The target was a heavy metal-associated domain-containing protein from Methanogenium.

Target sequence: MPDGNNPKIHLPIKGMVCEGCVESVKKALESVEGVERAEVSLENNEAVVTYDPVHATKNTLRKAVQSAGYEVVD

Starting antibody Fv, numbered sequentially along each chain (H: marks heavy-chain residues, L: light-chain residues, and target residues have no prefix): VH: EVQLVESGGGLVQPGGSLRLSCAASGYTFSKSFIHWVRQAPGKGLEWIGGINANDGSTIFSPKFKGRFTISADTSKNTAYLQMNSLRAEDTAVYYCARLSVKKGFDYWGQGTLVTVSS VL: DIQMTQSPSSLSASVGDRVTITCRASSSVSVDYYHWYQQKPGKAPKLLIYSASNLQSGVPSRFSGSRSGTDFTLTISSLQPEDFATYYCQQSYSPPTFGQGTKVEIK

Predicted starting complex, target first:
């Protein structure tokens, strides 16, 4: 897969209450192989993730969020 | 214009329970974060916990987890602090405050006094 | 969690004096998460300075905030009668924590 124009996905997130929660989610997502960056918004209750679909999927991103103690909402 | 108003304080015996309310107006409550802070007589400010009014999720100081719970009713624009197994050291003025991202607690209620004594 | 150690616990000053209050954070994150509050007796705290150095709307320009390393400073350049109050620093990044407060009294 070409990685010069990685897609973005919006992941609605439940469980973020404090500003430090944002950093936990961001760290977890950015630790997934293939993730270029994660932009996490407390006010919008979401993460916007830029990723290489050869190495990461929506499910691997969801599991990373879950491992950090939060939930991706469909 | 933004207003937060606490209510429900009063005198309660040790071991008792009390529910405080934080009524919000002048902004979109369902997209806000409400936190509870208390202040014992002559003492400093102590954070208790907070709630994301959008999804009902809470966070607590470890000191209060298990005895206190926080909830919200978006139809009434109100957050609640349920306090159980109260002790004399829980005597304090209880404030609710709105967390604004990167601005801290920009709006506070006037506080409500809880007195725990036999 | 980030601890905030505030000093002094109290001070006495005259109208017109320059007053400095210091908070030290136990670890450093972005300045975005450090704030100052003013509290008068019988009243709720009021946000004074957010993100270390930005004045909240309606706060007089004699108040200023700054950061050096993990040290955060609140300065009142010329103390006014209405500034006699207790001041708290706070971090909002982790579970929020407050400094112990500094009571500013009239001399």
């Amino acid at each position: 897969m070409p990685d010069g124009n990685n897609p973005k996905i919006h992941l609605p997130i439940k469980g973020m209450v404090c500003e430090g929660c944002v950093e936990s989610v961001k760290k977890a997502l950015e630790s997934v192989e293939g993730v270029e960056r994660a932009e996490v918004s407390l006010e919008n209750n979401e993460a916007v993730v830029t990723y290489d679909p050869v190495h990461a999927t929506k499910n691997t991103l969801r599991k990373a969020v879950q491992s950090a103690g939060y939930e991706v909402v469909d | 214009e933004v207003q937060l108003v606490e209510s429900g304080g009063g005198l309660v015996q040790p071991g008792g329970s009390l529910r405080l309310s934080c009524a919000a107006s002048g902004y979109t409550f369902s997209k806000s974060f409400i936190h509870w802070v208390r202040q014992a007589p002559g003492k400093g400010l102590e954070w208790i916990g907070g709630i994301n009014a959008n999804d009902g999720s809470t966070i607590f100081s470890p000191k209060f987890k298990g005895r206190f719970t926080i909830s919200a009713d978006t139809s009434k624009n109100t957050a609640y602090l349920q306090m159980n197994s109260l002790r004399a050291e829980d005597t304090a003025v209880y404030y609710c405050a709105r967390l604004s991202v990167k601005k801290g607690f920009d709006y506070w209620g006037q506080g409500t006094l809880v007195t725990v004594s036999s | 969690d980030i601890q905030m150690t505030q000093s002094p616990s109290s001070l006495s000053a005259s109208v017109g004096d320059r007053v400095t209050i210091t908070c030290r954070a136990s670890s450093s994150v972005s300045v975005d998460y450090y704030h100052w509050y003013q509290q008068k007796p019988g009243k709720a705290p009021k946000l004074l300075i957010y993100s270390a150095s930005n004045l909240q709307s309606g706060v007089p320009s004699r108040f200023s905030g700054s950061r050096s390393g993990t040290d955060f400073t609140l300065t009142i350049s010329s103390l006014q009668p209405e500034d006699f109050a207790t001041y708290y620093c706070q971090q909002s990044y982790s579970p929020p924590t407050f400094g112990q407060g500094t009571k500013v009294e009239i001399k």

Every structure and binding outcome described here was computed rather than measured.

The first trial combined H:N52R and H:D55Y. H:N52 had hydrogen-bonded to N45 and the M16 backbone, while H:D55 had touched K14 and bonded to the G15 backbone. The pair was predicted to impair binding severely. No reliable pose emerged, perhaps because bulky side chains could not reproduce these short polar links.

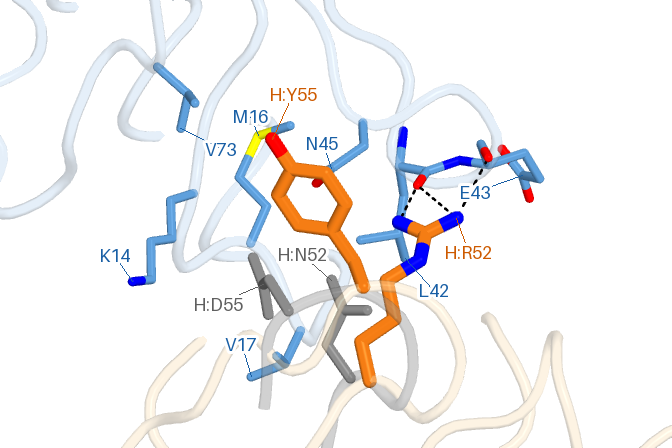
H:N52R and H:D55Y near K14, M16 and N45, with old side chains gray, new ones orange and target residues blue. Here and below, any dashes link polar atoms that lie close in one sampled model; a bond that most other predictions lack is treated as absent in the text.

Next, L:Y33R replaced a tyrosine that rested against E19. It was expected to hurt relative to the starting design. The complex could not be modelled confidently, suggesting that an opposite charge near E19 was not enough to replace the ring.

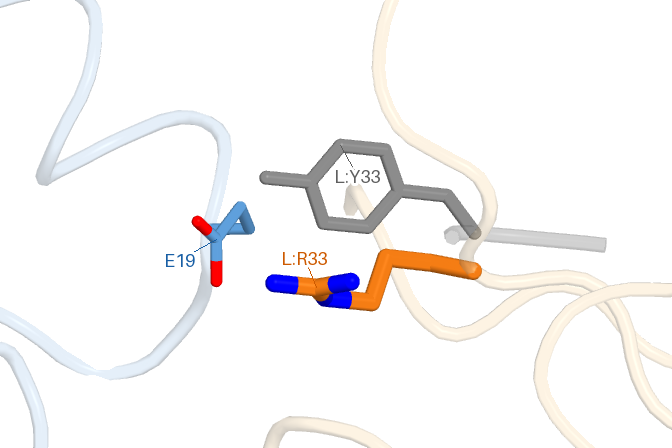
L:Y33R beside target E19.

Trial 3 made H:F33L, H:S57G and L:S53T. H:F33 had lain against V17 and L42, H:S57 had bonded to the G15 backbone, and L:S53 had lacked a steady contact. The variant was far inferior to the start by the score. Its placement was uncertain, and no single replacement could be blamed.

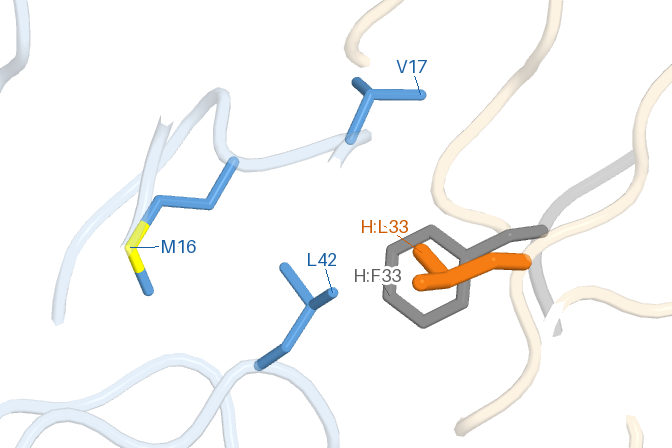
H:F33L with target M16, V17 and L42.

Trial 4 changed only the phenylalanine facing V17 and L42, through H:F33V. This was predicted to improve binding greatly, and the variant became the current lead. Valine kept both hydrophobic contacts. Elsewhere, H:K31 gained a hydrogen bond to N44, L:Y33 gained one to E23, and H:L99 met E19. The compact side chain probably let the surrounding loops settle closer to the target.

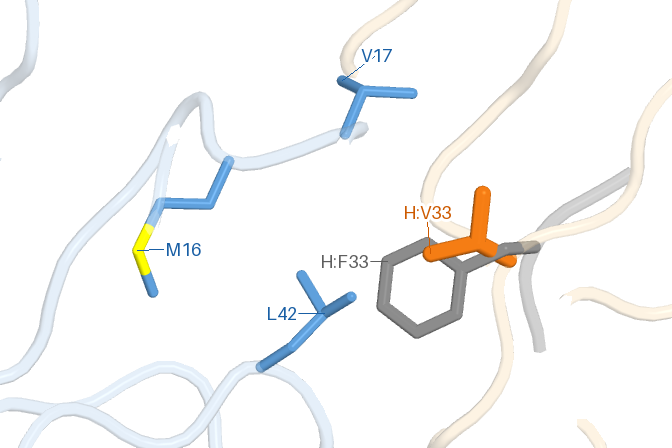
H:F33V with target M16, V17 and L42.

Trial 5 added H:S57T, L:Y33R and L:S94V. H:S57 had touched G15, L:Y33 had contacted E19 and bonded to E23, and L:S94 had grazed C18. The set was predicted to be very damaging. Yet threonine reached V17 and arginine formed salt bridges with E19 and E23, although H:V101 lost E43. These contacts did not readily explain the result, but exposed salt bridges often barely repay the cost of displacing water.

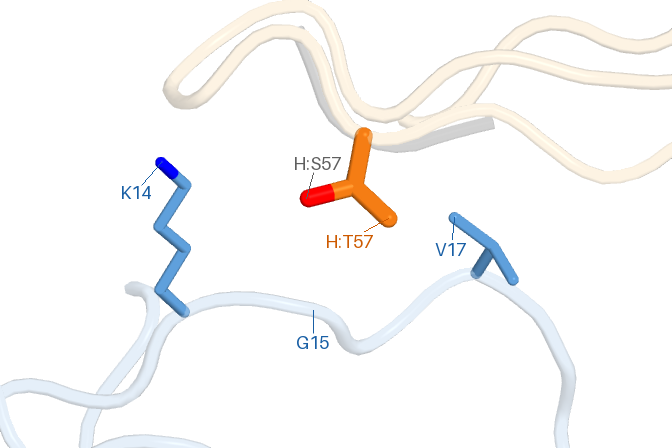
H:S57T near target K14, G15 and V17.

Trial 6 brought together H:V101L, L:Y33F and L:P96I. H:V101 had leaned on L42 and E43, L:Y33 had engaged E19 and E23, and L:P96 had had no stable partner. The combination was expected to help, and all three replacements were carried forward. Leucine shifted to E19 and V22, while phenylalanine stayed against both glutamates without the hydroxyl's bond. H:H35 bonded to the V17 backbone, the H:G104 backbone bonded to E19, and H:L99 reached C18. A better-seated heavy-chain CDR3 loop was a plausible cause, though no replacement was tested alone.

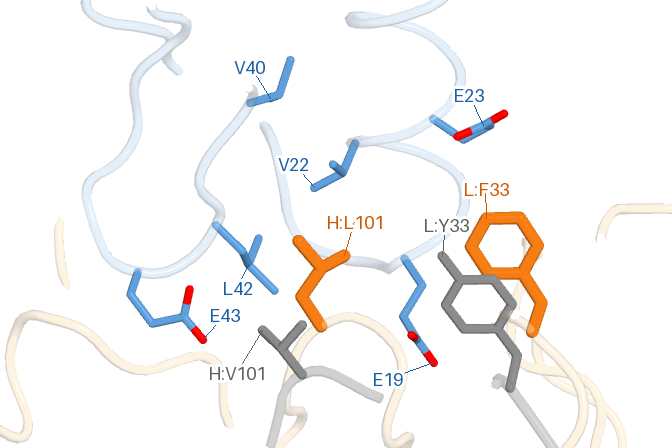
H:V101L and L:Y33F among target E19, V22, E23, L42 and E43.

In trial 7, the replacements were H:S57G, H:L101V and L:S92G. The serines had hydrogen-bonded to the G15 backbone and to E19, respectively, and the leucine had touched E19 and V22. By the score, this design was far inferior to the current lead. Valine returned to L42, and the glycines gave up the serines' bonds, although L:G92 took over a backbone bond to G20 from L:Y93. Lost hydroxyls and a shorter reach may have outweighed the light chain's new contacts.

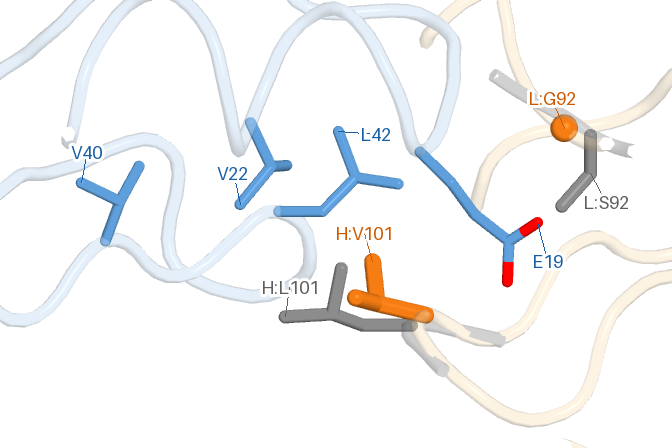
H:L101V and L:S92G near target E19, V22 and L42.

Trial 8 paired L:V29Y with L:Y93Q. L:V29 had made no lasting contact, whereas L:Y93 had lain against G20 and E23 and shared a backbone hydrogen bond with G20. The pair was predicted to be advantageous and joined the current lead. The new tyrosine found no steady partner, glutamine only brushed G20, and L:F33 lost E23. However, H:I59 reached C18, and the backbones of H:L101 and H:K103 bonded to E43 and E19, respectively. The benefit therefore seemed indirect, perhaps a small shift in how the antibody sat.

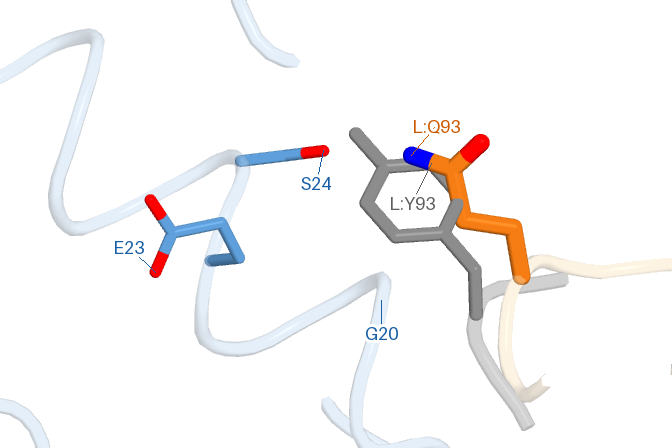
L:Y93Q beside target G20, E23 and S24.

Trial 9 combined H:N52L with the reversions H:L101V and L:F33Y. H:N52 had bonded to M16 and N45, H:L101 had engaged E19, V22 and E43, and L:F33 had touched E19. These changes were expected to hurt badly. Tyrosine kept E19 and valine moved to L42, but H:L52 only skimmed its neighbours, and H:D55 and H:S57 lost contacts with the K14–G15 stretch. Removing the asparagine's amide may have loosened that whole antibody loop.

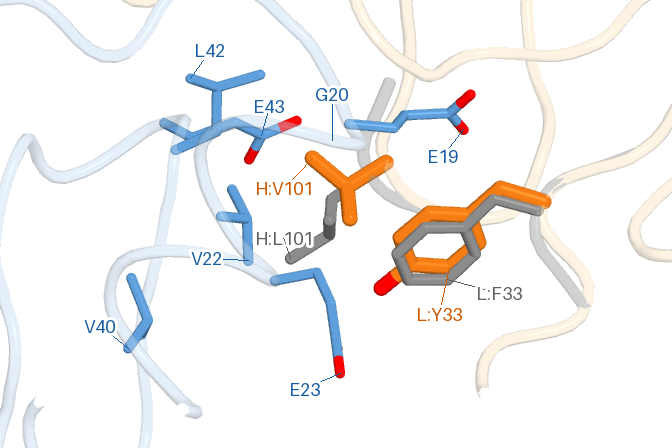
H:L101V and L:F33Y among target E19, V22, E23 and L42.

Trial 10 tested H:K31H and L:Q93N, where lysine had bonded to N44 and glutamine had grazed G20. The pair was predicted to be tolerated, with little change, and the current lead was retained. Histidine lightly touched E43 and N44, and asparagine stayed at the fringe of G20. The lysine's bond apparently contributed little.

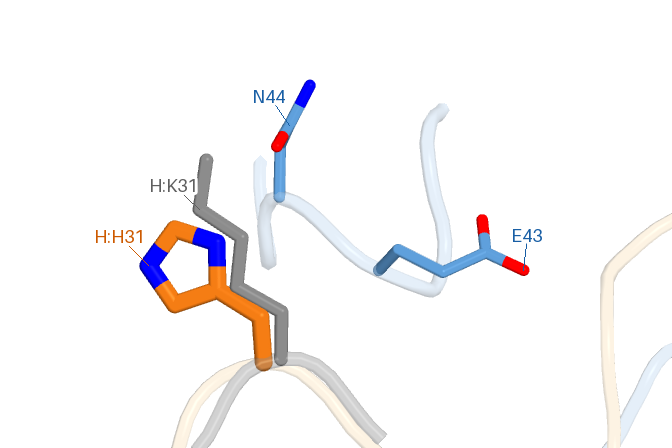
H:K31H beside target E43 and N44.

H:V33L, H:L101R and L:S92Y made up trial 11. H:V33 had covered V17 and L42, H:L101 had met E19, V22 and E43, and L:S92 had bonded to E19 and G20. Together they were predicted to impair binding sharply. No dependable arrangement was found. Because every replacement was larger, crowding was a possible cause.

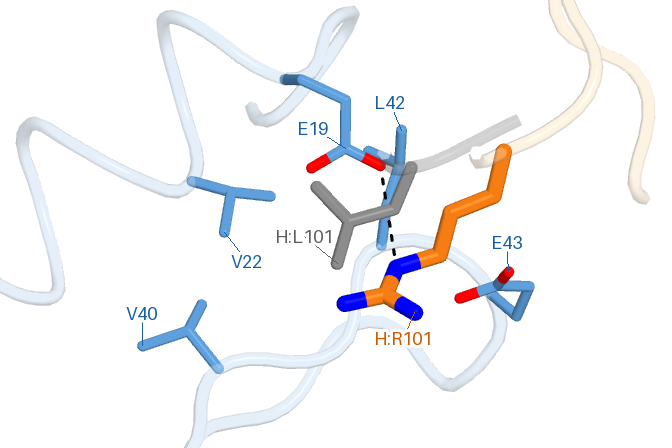
H:L101R near target E19, V22, L42 and E43.

Trial 12 made the single replacement H:G50K, at a glycine in faint contact with V17. It was predicted to be highly damaging. The antibody had no well-defined pose, probably because a long, charged side chain could not fit beside the hydrophobic V17.

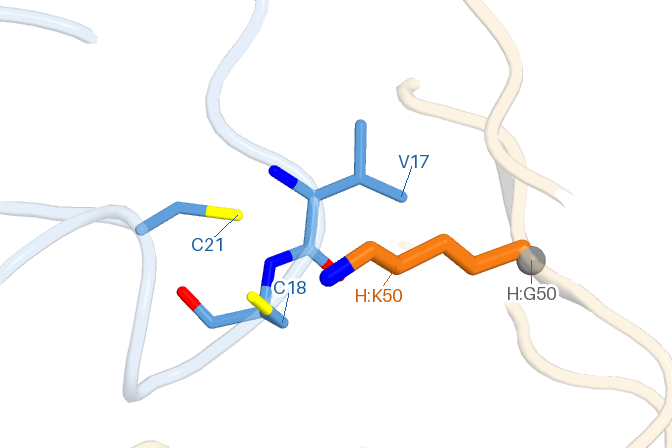
H:G50K laid onto the current lead's pose, near target V17, C18 and C21.

Trial 13 tried H:G50L with H:I59L and L:S94N. H:G50 had bordered V17, H:I59 had rested on V17 and C18, and L:S94 had brushed C18. The result was again far inferior by the score, with an unresolved binding geometry. Taken with the lysine result, this suggested a lack of room at H:50, although the other replacements may have contributed.

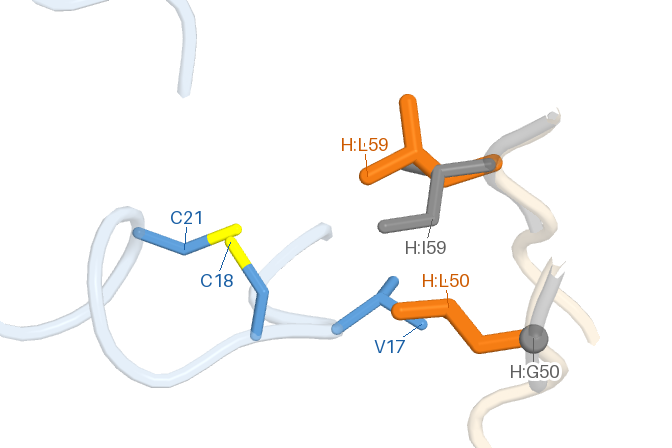
H:G50L and H:I59L laid onto the current lead's pose, near target V17, C18 and C21.

Trial 14 introduced H:L99F and L:S92L. H:L99 had sat against C18, E19 and L42, while L:S92 had bonded to E19 and G20. The pair was expected to hurt greatly. Phenylalanine kept the same partners, but L:L92 touched E19 without the serine's bonds. The backbone bonds from H:L101 to E43, and from H:K103 and H:G104 to E19, also disappeared. Added hydrophobic bulk had likely disturbed the polar network around E19.

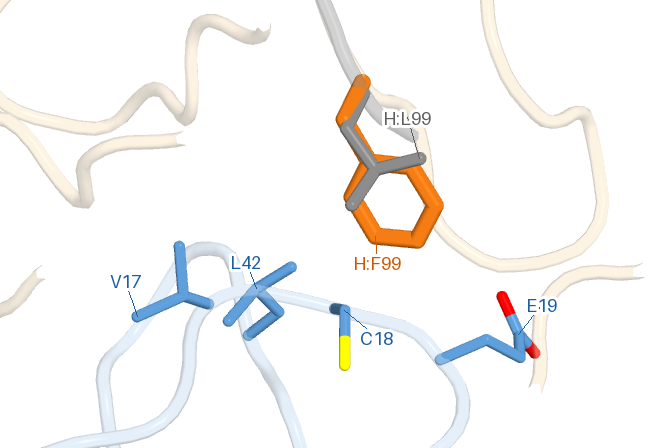
H:L99F among target V17, C18, E19 and L42.

Trial 15 combined H:D55L and H:I59W. The aspartate had touched K14 and bonded to G15, and the isoleucine had covered V17 and C18. Binding was predicted to be strongly impaired. Tryptophan kept the isoleucine's partners, while leucine contacted K14 and N45 without bonding to G15. Losing that bond and the negative charge near K14 may have mattered, as may the tryptophan's size.

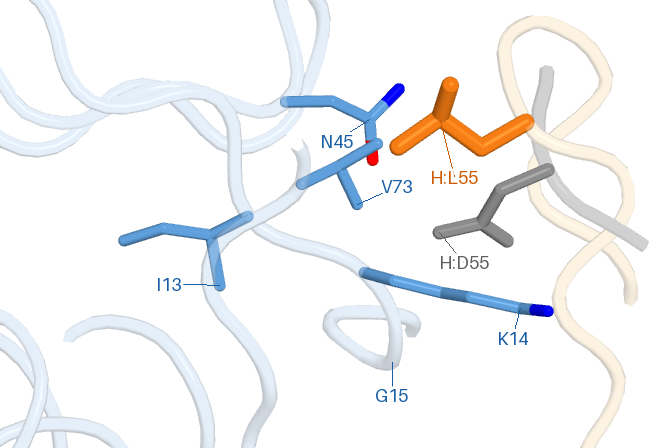
H:D55L near target K14, G15 and N45.

Trial 16 made H:N52V, H:D55P and L:V31N. H:N52 had bonded to M16 and N45, H:D55 had engaged K14 and G15, and L:V31 had leaned on E23. This set was predicted to be severely damaging. Valine touched V17 and N45, proline touched K14 and N45, and the new asparagine scarcely reached E23. H:N54 and H:I59 also lost packing against N45 and C18, respectively. Nonpolar contact seemed a poor substitute for the loop's hydrogen bonds.

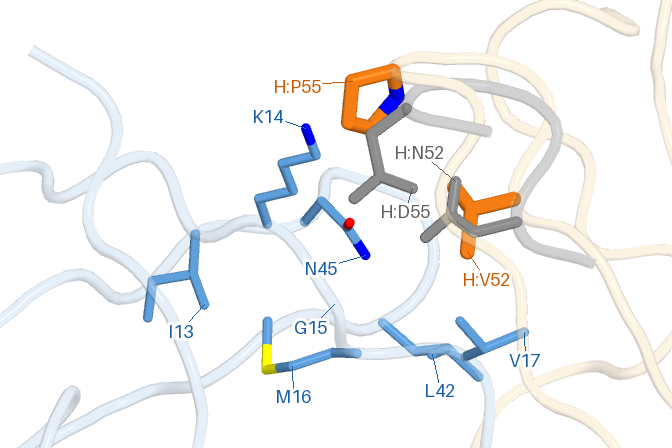
H:N52V and H:D55P among target K14, G15, M16, V17 and N45.

The best design overall came from trial 8 and carried H:F33V, H:V101L, L:V29Y, L:Y33F, L:Y93Q and L:P96I. It was far superior to the start by the score, and its interface was modelled with confidence.

Final sequence: VH: EVQLVESGGGLVQPGGSLRLSCAASGYTFSKSVIHWVRQAPGKGLEWIGGINANDGSTIFSPKFKGRFTISADTSKNTAYLQMNSLRAEDTAVYYCARLSLKKGFDYWGQGTLVTVSS VL: DIQMTQSPSSLSASVGDRVTITCRASSSYSVDFYHWYQQKPGKAPKLLIYSASNLQSGVPSRFSGSRSGTDFTLTISSLQPEDFATYYCQQSQSPITFGQGTKVEIK

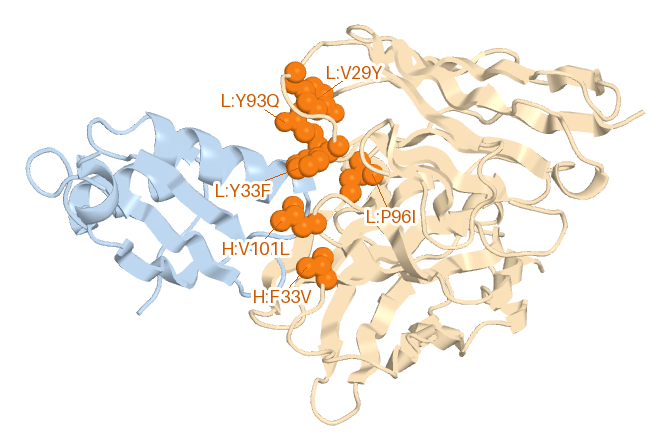
The final complex, with the target pale blue, the binder pale orange and side chains that differ from the start as orange spheres.

The predictions favored a binder that met the target's K14–E23 stretch with modestly sized hydrophobic side chains and well-placed hydrogen bonds. The clearest preference, shown by a single replacement, was for valine over phenylalanine at H:33, against V17 and L42. H:I59 and H:L99 extended that packing over C18, and leucine at H:101 reached E19 and V22, though its support came only from combined replacements.

Around E19, the favored design offered an aromatic ring at L:33 and hydrogen bonds from L:S92, L:H35 and the backbone of H:K102 through H:G104. Near G15, M16 and N45, it kept the short polar residues H:N52, H:D55 and H:S57. H:31 and L:93 appeared more permissive. The predictions argued against a large side chain in place of H:G50 and against arginine at L:33, despite the nearby acids. Less directly, they disfavored trading the polar side chains at H:52, H:55 and L:92 for bulky or nonpolar ones.